Biochemist: The target is the Tat pathway signal sequence domain protein from Alphaproteobacteria: MDSRQNAGPCPPVAALYDASRIVEFSGDSNSFNEISYTGEITGVELVCRYLDDQPMRAEVEIDFAFGKGPQADSNRHTYRYWVAVTRRSSKVLAKQYFTVDANFAGNTVDGRREVIQDILVPRADETISGSNFEVIVGFDLTDEQLAFNREGRRFRLDAGS

The starting minibinder is: MDKEFVKKKIKEFISFVEKRGFKLKGTLIFEPRKEKNGFYRYRVYFFMRKKDFLYNFTKAFYYKR

In silico complex, binder last:
Amino acid sequence: MDSRQNAGPCPPVAALYDASRIVEFSGDSNSFNEISYTGEITGVELVCRYLDDQPMRAEVEIDFAFGKGPQADSNRHTYRYWVAVTRRSSKVLAKQYFTVDANFAGNTVDGRREVIQDILVPRADETISGSNFEVIVGFDLTDEQLAFNREGRRFRLDAGS
Amino acid sequence: MDKEFVKKKIKEFISFVEKRGFKLKGTLIFEPRKEKNGFYRYRVYFFMRKKDFLYNFTKAFYYKR
């Protein structure tokens, strides 16, 4: 029996580019030798199902790559991120915050996958397709972290680093 | 061919998102990874702009050879 019948298209899912990286510094110089921790959203996926009534239920899967910088003082670090439901990429209808823990265990990198099972997409009625919405993810950045990302911002065809 | 199948799916997704007002700025196609169930998984980044914002859409495509 297929109890997960998907009667319509799912919202596309994306990371907001300027919020898809986080670089944490132990000082104020924005130099490499002051980096304590880094994070990158390396992928997002979404599956959805239409409920009998109205809200569509989405399951969001987020891949992270975390790193230790020279100033890291622990093998464990917690990152805060958000998942937002938008309509036509301009109106934020819902936004939820989550945490994810890295455990480097003596390594300098740690890959994590988070699965969020109950993102509700608030469609007004049965005539509103899920394709009218988007699910956007990003790290919960300070203004300084966002500015740092924007100053180094460039479009990259490969991850490089 | 794996590459042709992925190209077709990429074009379909780009068309879908462009109809929503995004503009493609570039793509990145990762090498396929074999899954335990015998399927191959392709991951593709789509860098899409709308207004002042850039978005990284990620899609996984699966096929069985």

Structural biologist: Every structure and effect on binding here is a model's prediction, presumably a fair guess, but not a measurement.

Biochemist: What happens with the binder mutation D2E?

Structural biologist: D2 sits in the first helix, with no steady target contact. The candidate gives a predicted gain and becomes the incumbent, our best so far. E2 makes no contact either, and although packing shifts around target P12, A14 and Y17, nothing clearly explains the gain.

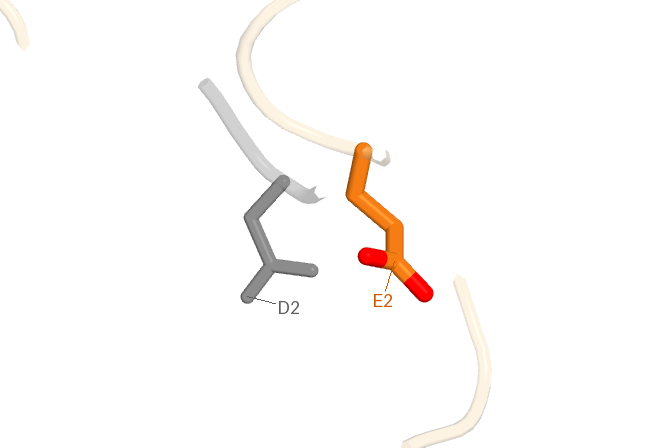
D2E, old side chain gray and new orange, with no target residue (blue in other close-ups) near enough to draw. In every panel, a dashed line is a polar contact in that particular model; only those that persist from model to model count as bonds in the text.

Biochemist: And F57Y?

Structural biologist: F57, in the binder's third strand, rests against target V13 and A14. Predicted binding is much weaker, and the binder has no reliable placement. Perhaps this nonpolar patch cannot accommodate the added hydroxyl.

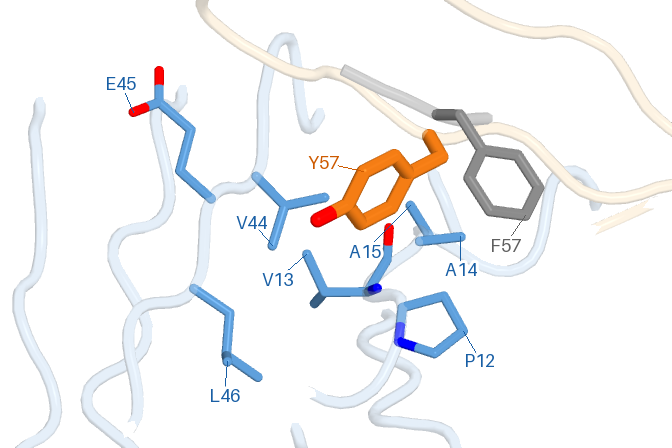
F57Y overlaid on the incumbent's pose, near target P12 to A15 and V44 to L46.

Biochemist: How about R41W with F57M?

Structural biologist: R41, in the second strand, forms a salt bridge with target E45, near the like-charged target R113; F57 covers target V13 and A14. The pair underperforms in silico. W41 has no lasting contact, and M57 keeps only A14. Either the lost charge pair or the reduced packing could be responsible.

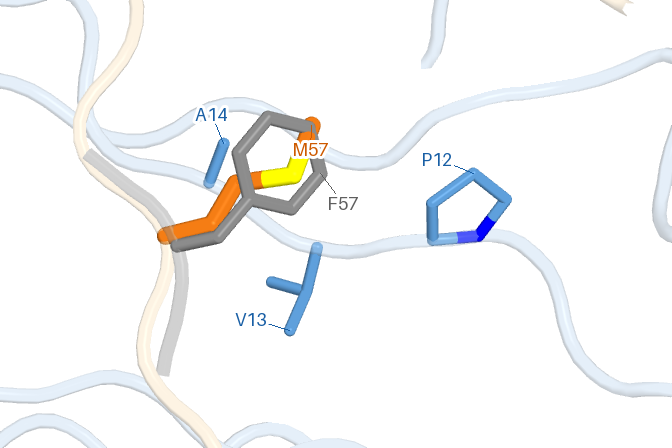
F57M beside target P12, V13 and A14.

Biochemist: What does N56P do?

Structural biologist: N56, in the third strand, pairs backbone to backbone with target A15, touches Y17 and hydrogen-bonds to S20. Computed binding goes down sharply, leaving no trustworthy pose. Proline lacks an amide hydrogen and restricts the backbone, so it probably disrupts the strand pairing.

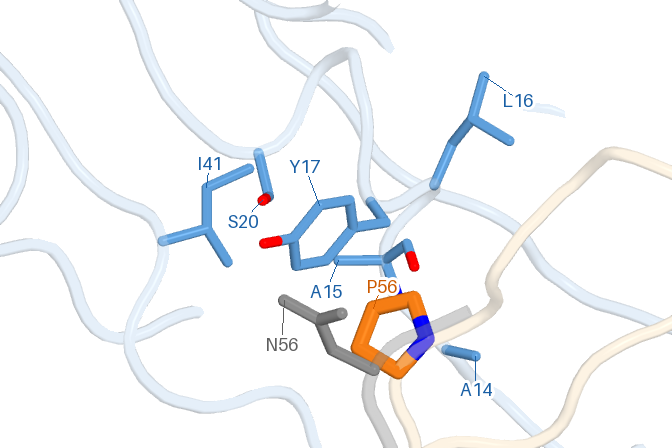
N56P overlaid on the incumbent's pose, near target A15, Y17 and S20.

Biochemist: And T58L, further along that strand?

Structural biologist: T58 lies against target G43 and hydrogen-bonds to the backbone of V44. The predicted loss is large, and the binder's position becomes uncertain. Leucine cannot make that side-chain bond and may be too bulky so near the target backbone.

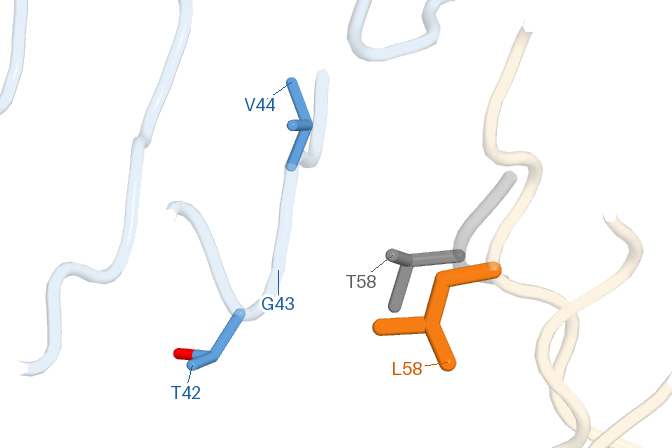
T58L with target T42, G43 and V44.

Biochemist: What about Y45Q?

Structural biologist: Y45, in the second strand, only grazes target T42 and G43. Predicted binding is far weaker. Q45 hydrogen-bonds to the backbone of T42, but binder R43 loses its salt bridge to target E45, among other shifts. The ring may help position its neighbours in a way the new bond cannot replace.

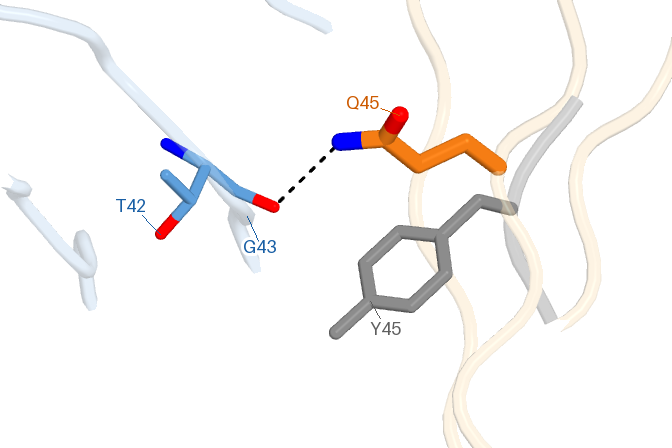
Y45Q beside target T42 and G43.

Biochemist: How does R20K fare?

Structural biologist: R20, in the first helix, hydrogen-bonds to the backbone of target S131 and touches N132, close to the positive R88. Computed binding goes up, so the incumbent takes this mutation. K20 keeps the S131 bond, contacts target P12 and forms a salt bridge with E134. The shorter side chain seems to place its charge better, away from R88.

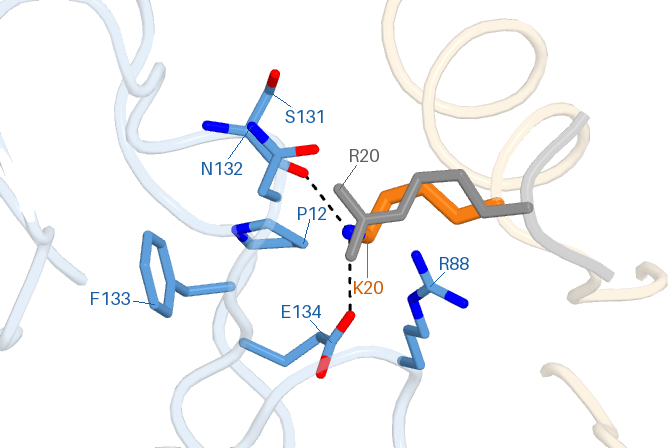
R20K among target P12, R88, S131, N132 and E134.

Biochemist: Suppose we combine R43E and Y55L?

Structural biologist: R43, in the second strand, bridges target E45 and D63, near R113. Y55, in the third, nestles against target A14, L16 and I136. This candidate underperforms badly in silico. L55 keeps those partners, while E43 has none. Reversing the charge beside two acids is a plausible cause, but losing the ring may also matter.

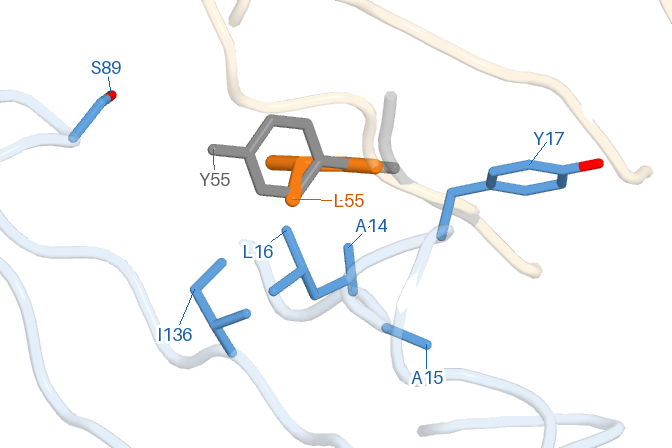
Y55L with target A14, L16 and I136.

Biochemist: And I10A?

Structural biologist: I10 is in the first helix and has no stable contact with the target. Predicted binding is stronger, and the mutation is carried forward. Alanine has none either, so the contacts leave this unexplained.

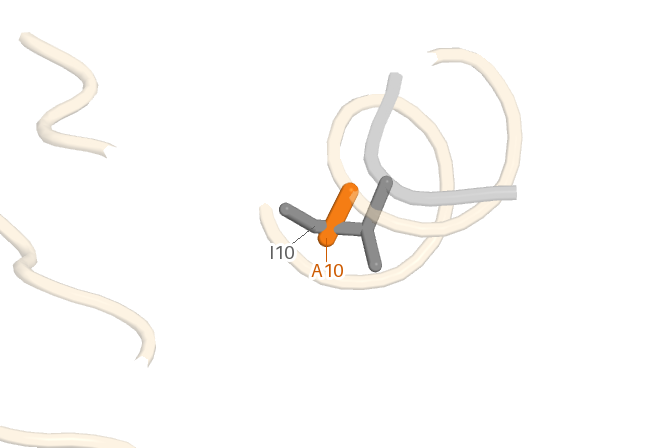
I10A, with no target residue close enough to draw.

Biochemist: What comes of F13Y with F47Q?

Structural biologist: F13, in the first helix, leans on target P12, and F47, in the second strand, on target Y17. The pair outperforms the incumbent in silico and replaces it. Binder Y13 just brushes target P12 and V13, and Q47 skims Y17. Elsewhere, binder R41 registers a salt bridge to target E45, while N56 loses target Y17 and S20. There is no clear explanation, and neither mutation can be credited alone.

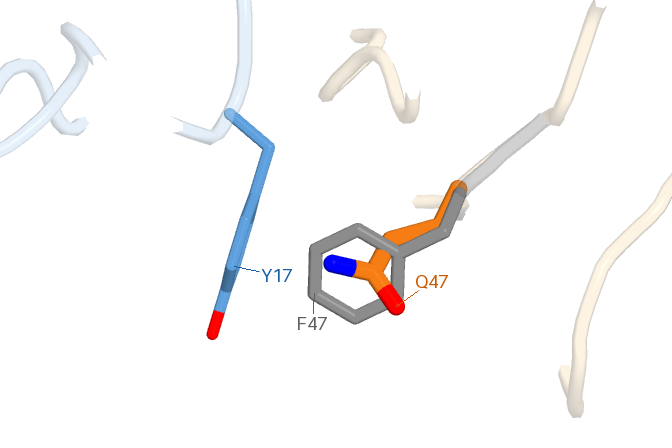
F47Q beside target Y17.

Biochemist: And R43L with Y55I?

Structural biologist: R43 still pairs with target E45 and D63, and Y55 covers target A14, L16 and I136. There is a large predicted loss, with no dependable pose. Removing the salt bridges, the aromatic ring or both could account for it.

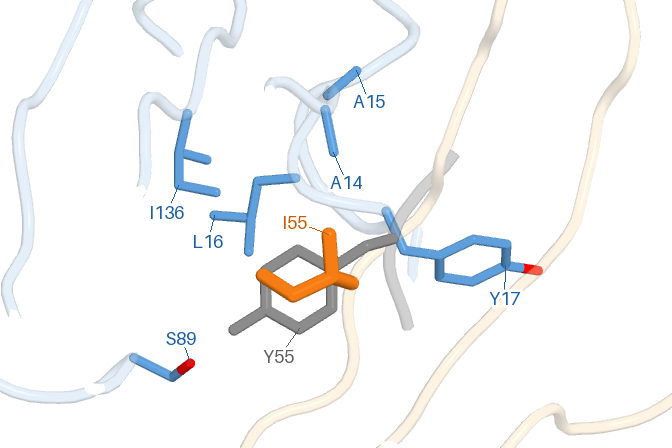
Y55I with target A14, L16 and I136.

Biochemist: What about K50Q?

Structural biologist: K50, in the second strand, touches and hydrogen-bonds to target S89. Predicted binding is about the same, so the incumbent stays. Q50 only grazes target R88, suggesting that the S89 bond contributes little.

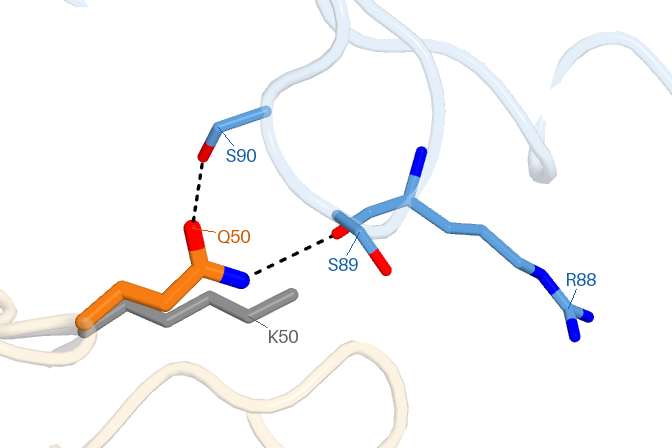
K50Q near target R88, S89 and S90.

Biochemist: How does T58N do?

Structural biologist: T58 still meets target G43 and bonds to the backbone of V44. Computed binding goes down steeply. N58 keeps both contacts, so they do not explain it, though binder R41 loses its bridge to target E45. Taken with the leucine result, this suggests that threonine's compact, beta-branched shape matters.

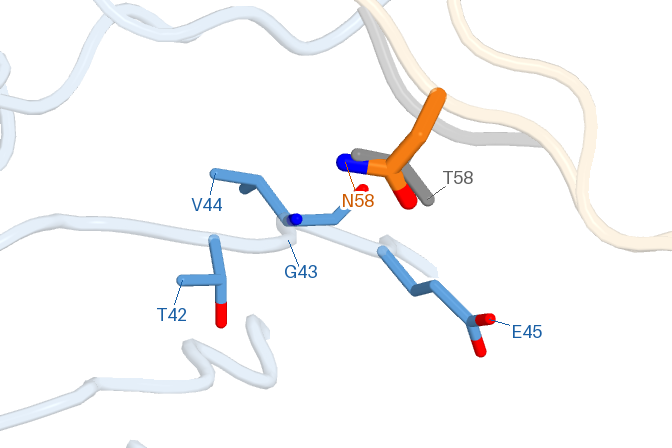
T58N alongside target T42 to E45.

Biochemist: And L54F together with N56R?

Structural biologist: Both third-strand residues pair with the target backbone, L54 at Y17, which it also lies against, and N56 at A15. The candidate is level in silico and is not kept. Both backbone bonds persist, and R56 adds contacts with target Y17, S20 and I41, plus a salt bridge to E40. The backbone pairing may be what counts, or the mutations may offset each other.

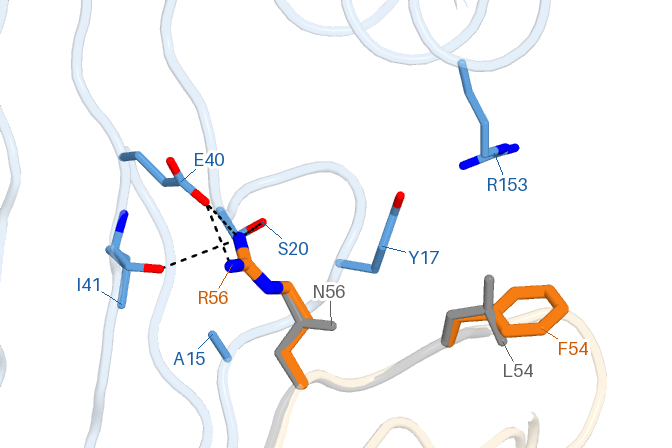
L54F and N56R with target A15, Y17, S20, E40 and I41.

Biochemist: What does D52E do?

Structural biologist: D52 lies in a binder loop without a regular target partner. Computed binding holds steady, and aspartate stays. E52 also finds no partner, consistent with a conservative change outside the interface.

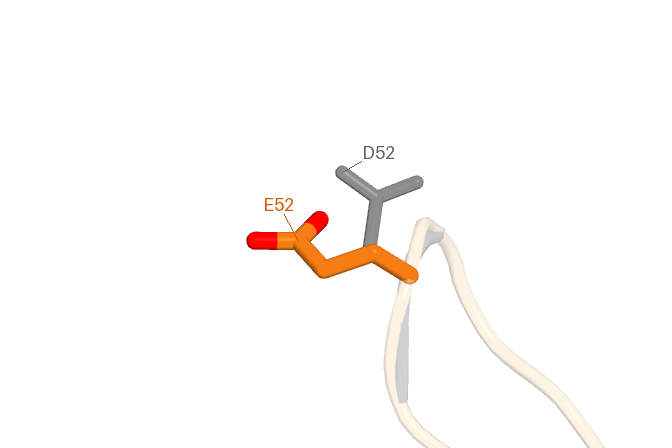
D52E, with no target residue within drawing range.

Biochemist: And Y55F?

Structural biologist: Y55 sits on the nonpolar patch of target A14, L16 and I136. Predicted binding is essentially unchanged, so tyrosine remains. F55 covers the same residues, which suggests that the hydroxyl is dispensable.

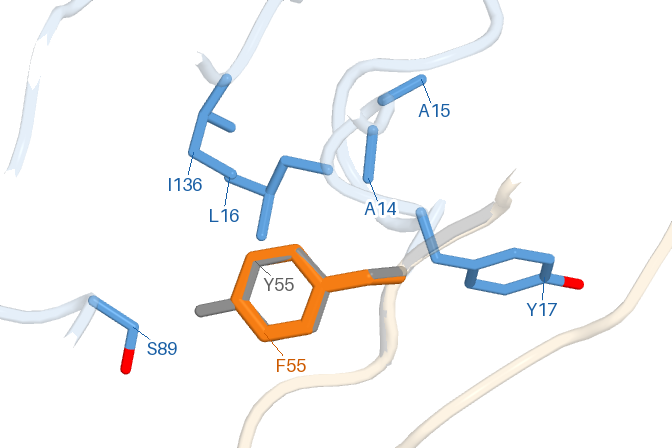
Y55F with target A14, L16 and I136.

Biochemist: How about K50D?

Structural biologist: This replaces the lysine bonded to target S89. The candidate roughly ties in silico and is set aside. D50 makes only glancing contact with target R88, so even a reversed charge appears tolerable here.

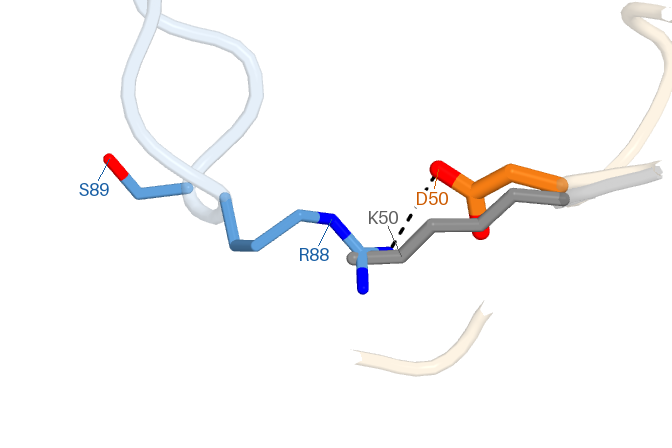
K50D near target R88 and S89.

Biochemist: And K50R?

Structural biologist: Again the starting contact is with target S89. There is no appreciable predicted gain or loss, and lysine stays. R50 hydrogen-bonds to target S90 and forms a salt bridge with E134, but polar contacts from this position seem to count for little.

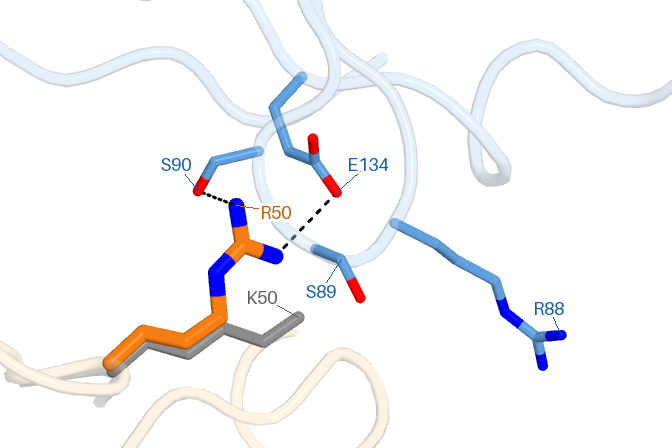
K50R near target R88, S89, S90 and E134.

Biochemist: Which candidate ranks highest overall?

Structural biologist: The incumbent carrying D2E, I10A, F13Y, R20K and F47Q, whose predicted binding is much stronger than the starting design's: MEKEFVKKKAKEYISFVEKKGFKLKGTLIFEPRKEKNGFYRYRVYFQMRKKDFLYNFTKAFYYKR

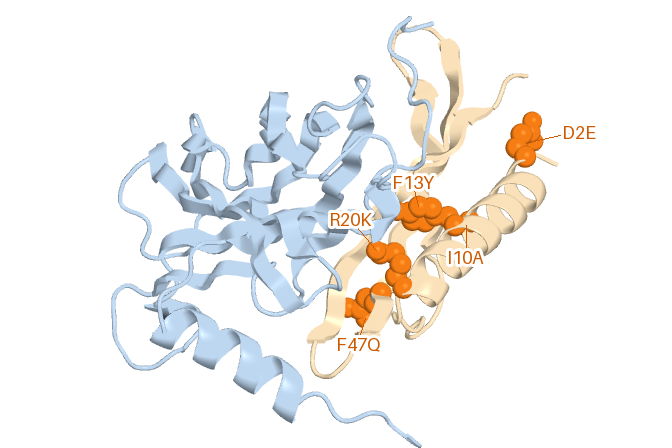
The final complex, target pale blue and binder pale orange, with side chains that differ from the start as orange spheres.

Biochemist: So what does this target want from a binder?

Structural biologist: The predictions favor a strand whose backbone pairs with target Y17 and A15 through binder positions 54 and 56. Around that pairing they favor nonpolar packing: F53 on target L16, tyrosine or phenylalanine at 55 over target A14, L16 and I136, and phenylalanine at 57 against target V13 and A14. Threonine is preferred at 58, bonding to the backbone of target V44.

Beyond that strand, they favor tyrosine at binder position 45 and lysine at 20, facing target E134. Arginines at 41 and 43 look worth keeping opposite the target's acidic E45 and D63, though neither is changed alone. Position 50 accepts varied polar side chains, and 52 either acid.

They argue against proline at 56, tyrosine at 57, leucine or asparagine at 58, glutamine at 45, and giving up the positive charge at 43 together with the ring at 55. Extra polar contacts alone do not ensure stronger predicted binding.